# Editing an antibody Fv against a MerR family regulator

The target was a MerR family transcriptional regulator from Actinomycetes.

Target sequence: MSARLSAGPPAERTWSVRELADELGVSTRTLRFYEAEGLIAPERQGTARIYRAREHARLKLILRGKRFGMSLVEIADIVNMYDGAKASEKRQLTKLLARLDELGEDLRARQRDLRRTLREVDDVAAECRKRLVELS

Starting heavy and light chains, each numbered sequentially: VH: EVQLVQSGAEVKKPGESLRISCKGSGYTSGAFVLEWVRQMPGKGLEWMGDIGLGNSQKTYSPSFQGHVTISADKSISTAYLQWSSLKASDTAMYYCARPTITENELKYYWGQGTLVTVSS VL: DIVMTQTPLSLPVTPGEPASISCKSSQSLYDDDFDSDDLTWYLQKPGQSPQLLIYWGSNRASGVPDRFSGSGSGTDFTLKISRVEAEDVGVYYCQNLLSQFKTFGQGTKLEIK

The predicted pose of the binder on its target:
Amino acid sequence: MSARLSAGPPAERTWSVRELADELGVSTRTLRFYEAEGLIAPERQGTARIYRAREHARLKLILRGKRFGMSLVEIADIVNMYDGAKASEKRQLTKLLARLDELGEDLRARQRDLRRTLREVDDVAAECRKRLVELS
Amino acid sequence: EVQLVQSGAEVKKPGESLRISCKGSGYTSGAFVLEWVRQMPGKGLEWMGDIGLGNSQKTYSPSFQGHVTISADKSISTAYLQWSSLKASDTAMYYCARPTITENELKYYWGQGTLVTVSS
Amino acid sequence: DIVMTQTPLSLPVTPGEPASISCKSSQSLYDDDFDSDDLTWYLQKPGQSPQLLIYWGSNRASGVPDRFSGSGSGTDFTLKISRVEAEDVGVYYCQNLLSQFKTFGQGTKLEIK
């Protein structure tokens, strides 16, 4: 047995499809879809799929975009922006901020509507309880 | 709707260079993968390689490594296949194709083909 | 890389009769990552681009008539046509989608007798 353990930089972590799916809480079917759409691209060695830190980070961005209710086109724009060259960064950040402002406005409007609806439900329930007391 | 439109037929002489193109439209993300397939006259289909338009990562079949160059221009959704010095044996139909998955179903879109004729 | 072998290479058929085409791979096409057999079947009609018939061994592509069926797993796959029609003329190909090198079979030319 060789006793030498190299003091060089540690090998970068890799993931299989199943390891990624388990860690990120998604199905392997979802990862297959993202690969087919070109949103992620594993390194291939024969039949093996090897995912590295870059693809792991891209998947996190994709999943965040889904939580924000973004379309696949919007998600692709975000994921590719984080890969982008410095020359286009200001333009891309401006575009992203505009989309985030729109989403924020939409979410705040939905929040106001939900609060109003809950108040209406409470009011109607109070009227129903009052009437039940009157009928007893 | 996904569409793949290839450049027109080419008639060339041995030793000349050539670049043919495949332009995609109707895609959902802009980061898709394109494949190149050769069909020599009267012969079957041969997978040549692929390229990801979003990241320019490419794979060549061992039979074509070093004989052709696959490239892409993401800004116009176009993949290219090129030769620096054509041989008569490069006479063939060349297809581009795009596999994708929609609702857990594999889809495969094909270009119309580009006929390349190399003769003296 | 994975070698795909089709038999027969030429298949003359009388209209209305069944047809069967075999595709064998030099190694298993079972995709452990996705739990699928990564084999496709195509038809290339005369003068046309190929078109997908069957994906992942046995799934019929949208718009493909139900007289086409795929079966098999691992290294042995079969395409069957229950009753051949004149429009089914062309060359049939299988393709490995498991490897990074996505090799085709040699093709089977189906003709009407």

All structures and outcomes here were computed by a structural model, and none was verified by experiment.

## Trial 1

Heavy p.Ser29Asp was combined with light p.Asp31Tyr and p.Phe34Ile. Ser29, in CDR-H1, had grazed target Glu37. In CDR-L1, Asp31 had formed salt bridges with target Arg32 and Arg49, while Phe34 lay against both arginines, Val17 and Thr28.

The variant seemed, in prediction, to bind far less strongly than its parent, the starting design. It could not be placed reliably on the target. Removing an acid and a ring from between the arginines may have been costly, but no edit was isolated.

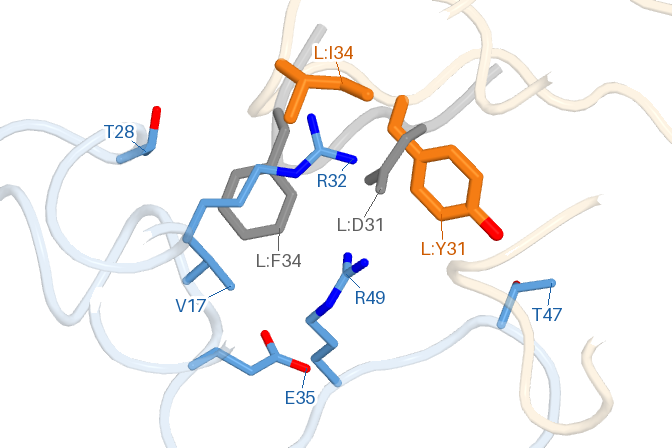
Light p.Phe34Ile and p.Asp31Tyr laid onto the parent's pose near target Arg32 and Arg49, with old side chains gray, new ones orange and target residues blue. Throughout, dashed lines are the polar contacts of just the one model drawn; the description keeps to bonds found in a majority of the models.

## Trial 2

The light chain received p.Asp32Tyr, p.Asp33Ser and p.Ser99Lys. Asp32 had hydrogen-bonded through its backbone to target Arg18, and Asp33 had touched target Val17 and paired with Arg49. Ser99, in CDR-L3, had brushed target Arg44, Gly46 and Thr47.

In this model, the edits left the binder much worse at binding, without a dependable pose. Losing two acids and adding a lysine probably suited this arginine-rich surface poorly.

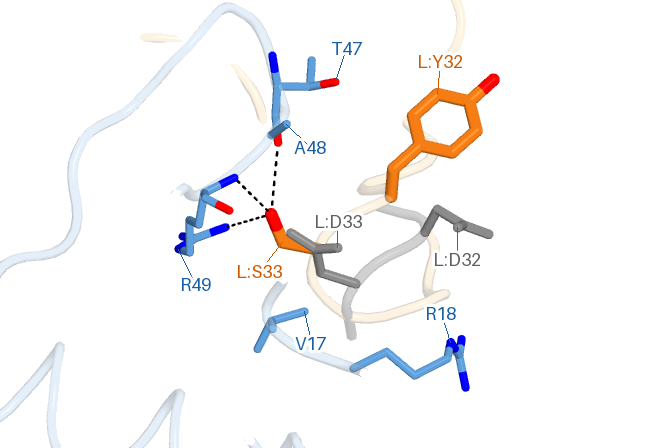
Light p.Asp33Ser and p.Asp32Tyr with target Val17, Arg18 and Arg49.

## Trial 3

Light p.Asp33Gln alone replaced the acid that touched target Val17 and bridged to Arg49.

The predicted annotation was affinity-reducing. Glutamine rested against both residues and made backbone-mediated hydrogen bonds with target Thr28, Thr47 and Arg49, while light Asp35 gained a salt bridge to target Arg18. These additions apparently could not make up for the missing charge beside Arg49.

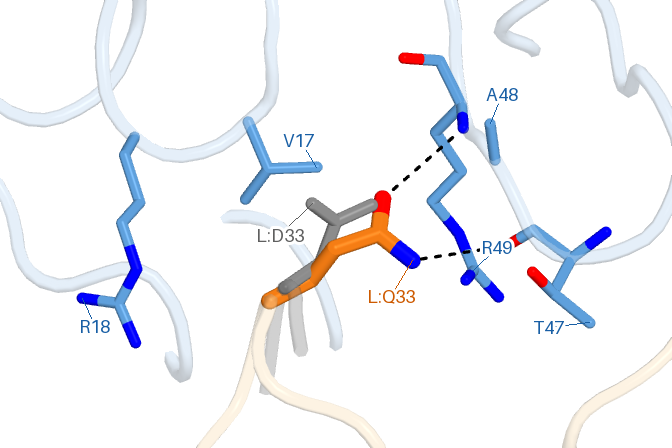
Light p.Asp33Gln with target Val17, Thr47 and Arg49.

## Trial 4

Heavy p.Thr28Arg and p.Ser29Asn accompanied light p.Phe34His. Thr28 had skimmed target Glu37, Leu72 and Val73, and Ser29 only Glu37. Phe34 had nestled among target Val17, Thr28, Arg32 and Arg49.

Modelled binding seemed far weaker than the parent's, and no credible pose emerged. The smaller, more polar histidine may have filled that site badly, although the heavy edits could equally have been responsible.

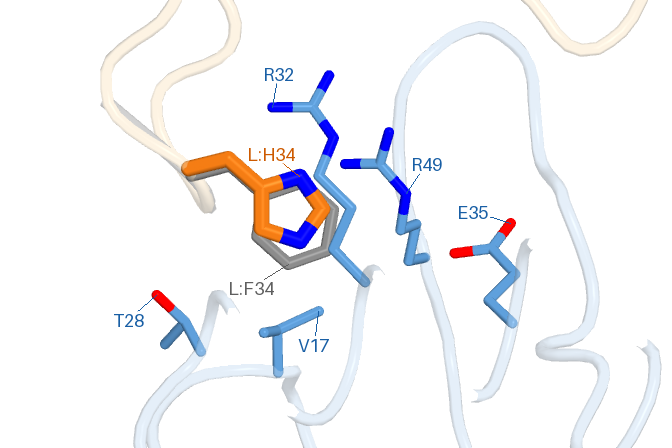
Light p.Phe34His with target Val17, Thr28, Arg32 and Arg49.

## Trial 5

Heavy p.Ser29Leu joined light p.Asp32Asn and p.Phe34Tyr. Ser29 had grazed target Glu37, Asp32 had bonded through its backbone to target Arg18, and Phe34 had lain against target Val17, Thr28, Arg32 and Arg49.

In this model, the edits appeared to improve binding, and the variant became the parent. Tyr34 kept the ring's contacts and added a hydrogen bond to target Glu35, a natural partner for its hydroxyl. Asn32 retained the backbone bond, Leu29 brushed target Val73, and light Asp35 paired with target Arg18. The tyrosine offered a plausible explanation, but its contribution was not isolated.

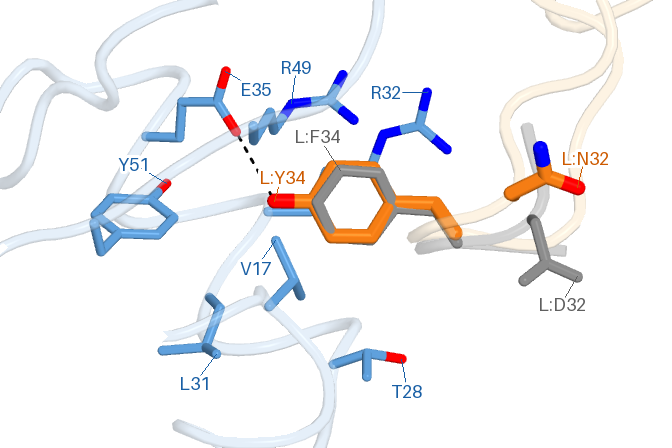
Light p.Phe34Tyr and p.Asp32Asn with target Val17, Arg32, Glu35 and Arg49.

## Trial 6

Light p.Leu98Pro changed a CDR-L3 residue that leaned on target Thr47 and hydrogen-bonded through its backbone to Arg44.

The computed annotation was affinity-reducing. Proline scarcely reached Arg44, and the pose shifted. Heavy Ile101 moved from target Arg32 and Ala36 to Phe33 and Glu37, and heavy Asn104 left target Arg29. Proline's constrained backbone probably disrupted an anchor that positioned both chains.

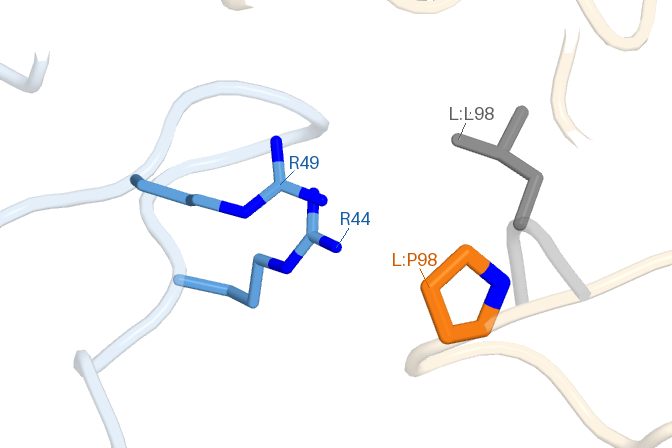
Light p.Leu98Pro with target Arg44 and Arg49, the old binder laid onto the new pose.

## Trial 7

Heavy p.Phe32Trp enlarged a CDR-H1 ring that only grazed target Glu37.

The variant seemed to bind about as strongly as the parent in the prediction, and was not kept. Tryptophan also just skimmed Glu37, suggesting that the extra bulk found nothing useful to cover.

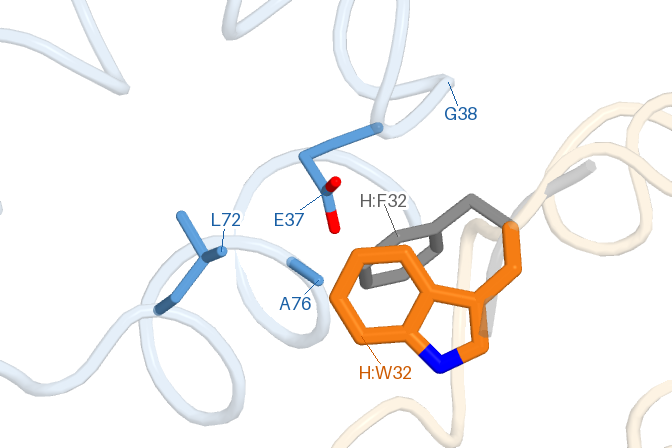
Heavy p.Phe32Trp with target Glu37, Leu72 and Ala76.

## Trial 8

Heavy p.Pro99Asn altered a CDR-H3 residue in faint contact with target Ala36.

In this model, binding appeared no better or worse, so the parent stayed. Asparagine remained peripheral. New backbone hydrogen bonds from heavy Phe32 to target Glu37 and heavy Gly54 to target Asn80 brought no evident benefit.

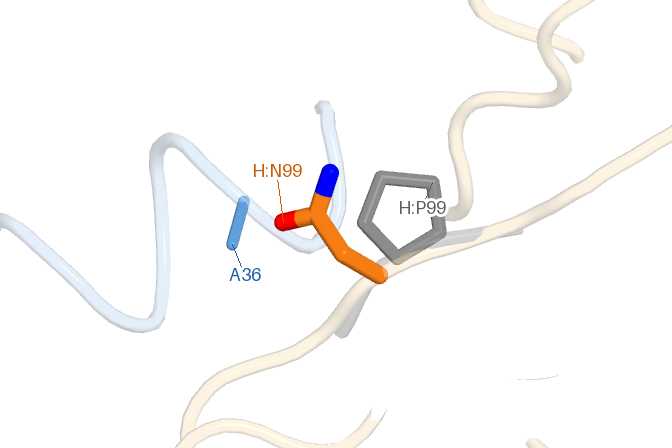
Heavy p.Pro99Asn with target Ala36.

## Trial 9

Heavy p.Phe32Pro replaced the ring at the edge of target Glu37.

The predicted annotation was affinity-enhancing, and this variant became the parent. Proline made no lasting target contact, but light Gln100 gained hydrogen bonds to the backbone of target Gly46. Local contacts did not explain the gain; a stiffer CDR-H1 may have helped the whole Fv settle.

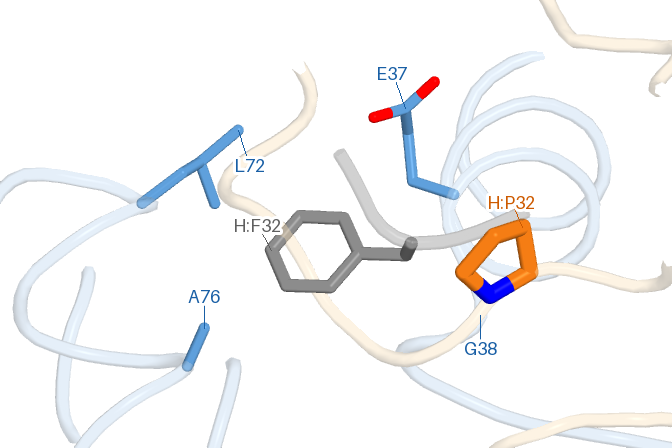
Heavy p.Phe32Pro with target Glu37, Leu72 and Ala76.

## Trial 10

The light chain received p.Asp35Tyr, p.Asp38Trp and p.Leu98Asn. Asp35 had paired with target Arg18, Asp38 with target Arg32 and Arg49, and Leu98 had held target Arg44 and Thr47.

Predicted binding seemed far weaker than the parent's, with no trustworthy pose. Exchanging two acids for bulky rings probably spoiled the charge match, though the edit at 98 may also have contributed.

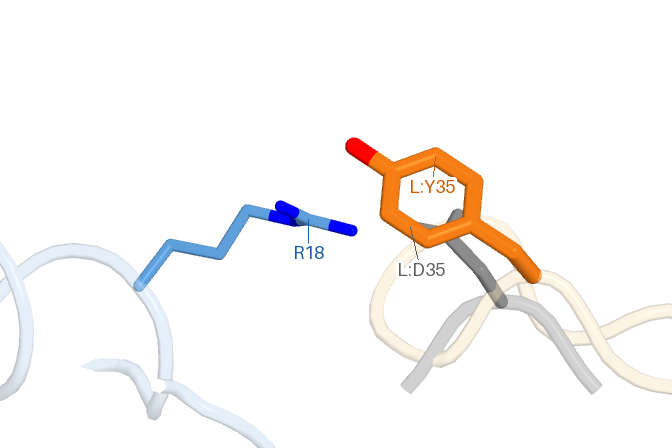
Light p.Asp35Tyr laid onto the parent's pose beside target Arg18.

## Trial 11

Light p.Gln100Asn shortened a CDR-L3 residue that lay along target Arg44, Gln45 and Gly46, hydrogen-bonding to the backbone of the last two.

In this model, the edit appeared to worsen binding. Asparagine retained only the contact with Arg44. The same amide, one carbon shorter, presumably could not reach the target backbone.

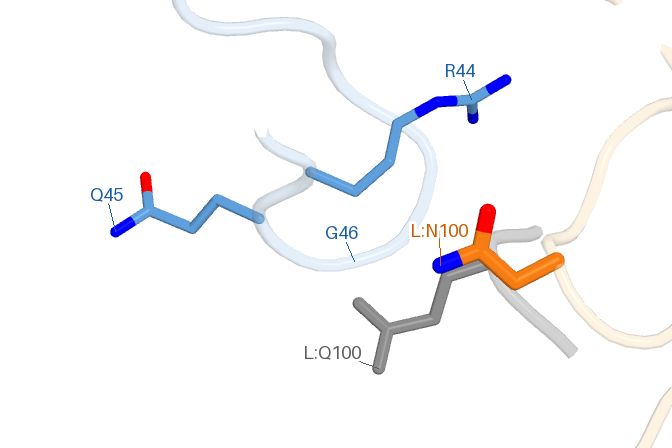
Light p.Gln100Asn with target Arg44, Gln45 and Gly46.

## Trial 12

Heavy p.Leu29Tyr and p.Ala31His came with light p.Tyr34Met. In this parent, Leu29 rested on target Glu37, Leu72 and Val73, while Ala31 brushed target Glu37 and Gly38. Tyr34 sat among target Val17, Thr28, Arg32 and Arg49 and bonded to Glu35.

The computed annotation was strongly affinity-reducing. Tyr29 kept leucine's partners and His31 stayed marginal. Met34 touched target Thr28, Arg29 and Arg32 but lost the others, and light Asp31 and Asp33 both lost their salt bridges to target Arg49. This hinted that the ring had organized CDR-L1, although the heavy edits could not be excluded.

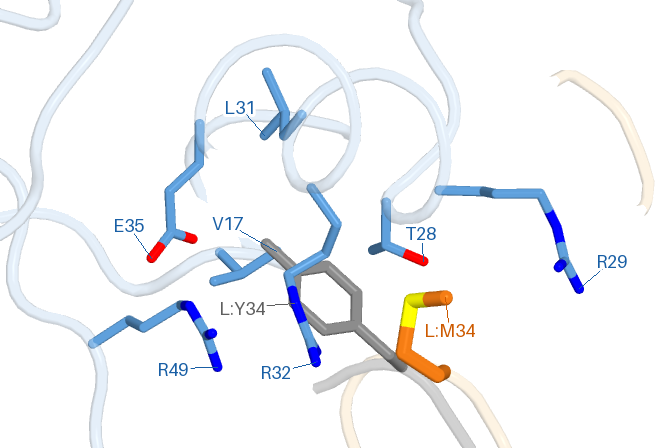
Light p.Tyr34Met with target Thr28, Arg32, Glu35 and Arg49.

## Trial 13

Light p.Asp33Gly removed the side chain from a residue that touched target Val17, bridged to Arg49 and bonded through its backbone to Arg18.

The variant seemed to bind less strongly than the parent in the model. Glycine only skimmed target Val17, Arg18 and Thr28, and the bridge from light Asp35 to Arg18 also disappeared. As with glutamine, the missing charge was a likely cause, perhaps compounded by a looser loop.

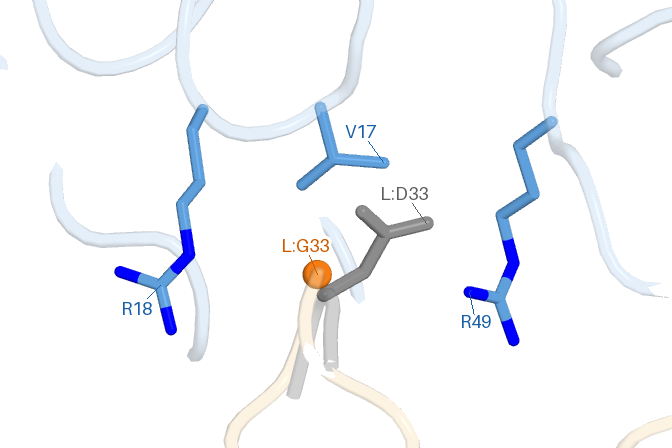
Light p.Asp33Gly with target Val17, Arg18 and Arg49.

## Trial 14

Light p.Asp35Ser replaced the CDR-L1 acid paired with target Arg18.

In this model, binding appeared essentially unchanged, and the parent was retained. Serine made no persistent contact, so this salt bridge was apparently dispensable, perhaps because water competed for it.

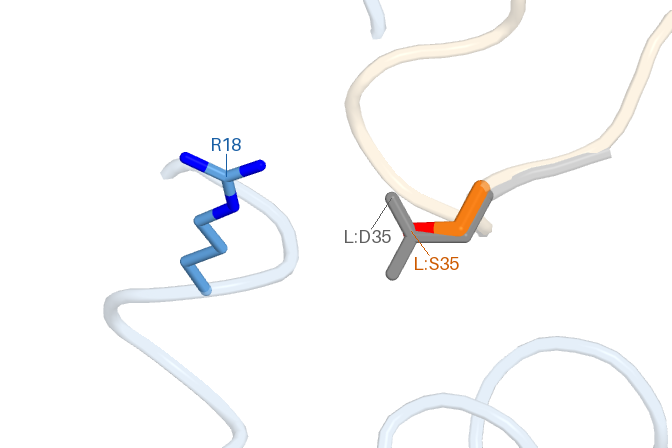
Light p.Asp35Ser with target Arg18.

## Trial 15

Heavy p.Gly30Gln accompanied light p.Asp35Trp and p.Ser99Gln. Gly30 had grazed target Glu37 and Gly38, Asp35 had paired with target Arg18, and Ser99 had brushed target Arg44, Gly46 and Thr47.

The predicted annotation was strongly affinity-reducing. Gln30 made no stable contact, Trp35 lay against Arg18, and Gln99 remained marginal. Light Asn32 lost its bond to target Arg18, and light Gln100 its bonds to target Gly46. Since serine had been tolerated at 35, added bulk at one or more positions was a likelier cause than lost charge.

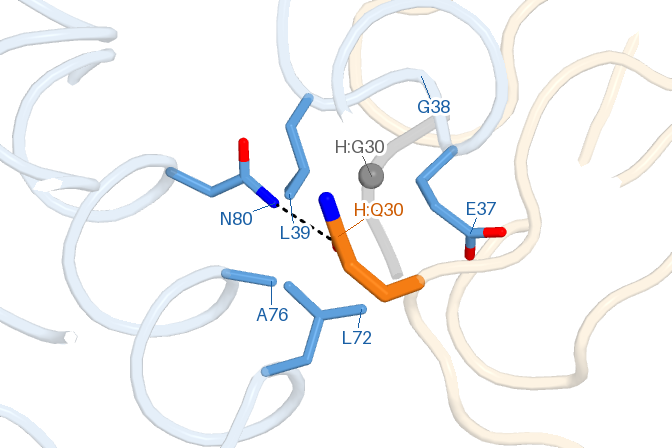
Heavy p.Gly30Gln with target Glu37, Gly38 and Leu39.

## Trial 16

Heavy p.Leu29Ser was combined with light p.Leu98Ser and p.Ser99Asp. Leu29 had covered target Glu37, Leu72 and Val73, Leu98 had held target Arg44 and Thr47, and Ser99 had lightly touched that same stretch.

Computed binding seemed far weaker than the parent's. Ser29 bonded to the Glu37 backbone and touched target Leu39. Ser98 kept the Arg44 bond, and Asp99 took over the Thr47 contact. Light Asp31 lost its bridge to target Arg32, and light Gln100 its bonds to target Gly46. Removing both leucines' nonpolar packing may have unseated the binder.

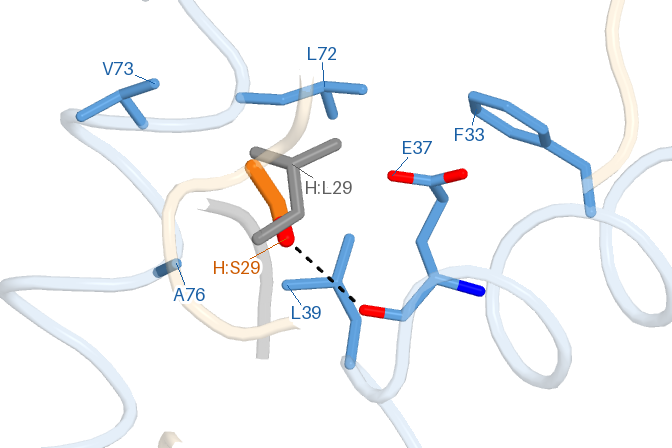
Heavy p.Leu29Ser with target Glu37, Leu39, Leu72 and Val73.

## Trial 17

Heavy p.Ala31Gln and p.Thr100Ile joined light p.Asn32Asp. Ala31 had brushed target Glu37 and Gly38, Thr100 in CDR-H3 had hydrogen-bonded to target Glu37, and Asn32 had bonded through its backbone to target Arg18.

In this model, the edits appeared to weaken binding. Gln31 stayed peripheral and Asp32 kept the backbone bond, but Ile100, lacking a hydroxyl, merely grazed Glu37. That lost bond was a plausible cause, though not an isolated one.

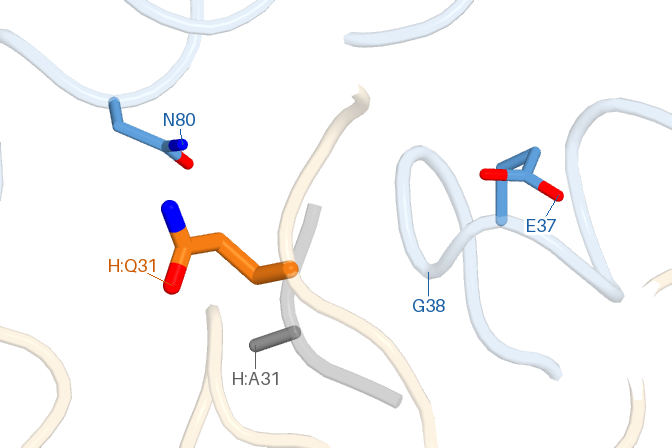
Heavy p.Ala31Gln with target Glu37, Gly38 and Asn80.

## The final design

The best design came from trial 9 and carried heavy p.Ser29Leu and p.Phe32Pro with light p.Asp32Asn and p.Phe34Tyr. It was predicted to bind far better than the starting design, with moderate confidence in its interface.

Final sequences: VH: EVQLVQSGAEVKKPGESLRISCKGSGYTLGAPVLEWVRQMPGKGLEWMGDIGLGNSQKTYSPSFQGHVTISADKSISTAYLQWSSLKASDTAMYYCARPTITENELKYYWGQGTLVTVSS VL: DIVMTQTPLSLPVTPGEPASISCKSSQSLYDNDYDSDDLTWYLQKPGQSPQLLIYWGSNRASGVPDRFSGSGSGTDFTLKISRVEAEDVGVYYCQNLLSQFKTFGQGTKLEIK

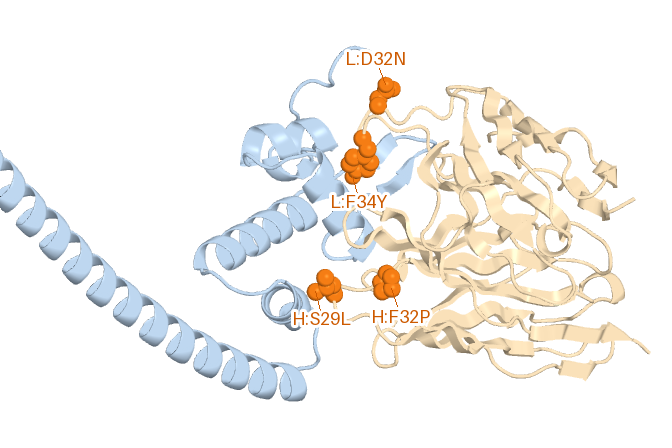
The final complex, with the target pale blue, the binder pale orange and side chains that differ from the start as orange spheres.

## What this target wants

The predictions favored an acidic CDR-L1, with light Asp31, Asp33 and Asp38 facing target Arg32 and Arg49. Single edits supported Asp33 directly, whereas Asp35 was expendable. Light 34 appeared to suit a six-membered aromatic ring, with tyrosine also reaching target Glu35. In CDR-L3, the model preferred leucine at 98 and the full reach of glutamine at 100, along target Arg44 to Thr47.

On the heavy chain, proline was favored at 32. Combined edits more tentatively supported leucine at 29, against target Leu72 and Val73, and a hydroxyl at 100 for target Glu37.

The predictions argued against neutralizing light Asp33, shortening light Gln100 or putting proline at light 98. Less certainly, they discouraged replacing the light 34 ring with isoleucine, histidine or methionine, or crowding CDR-L1 with bulky rings in place of its acids.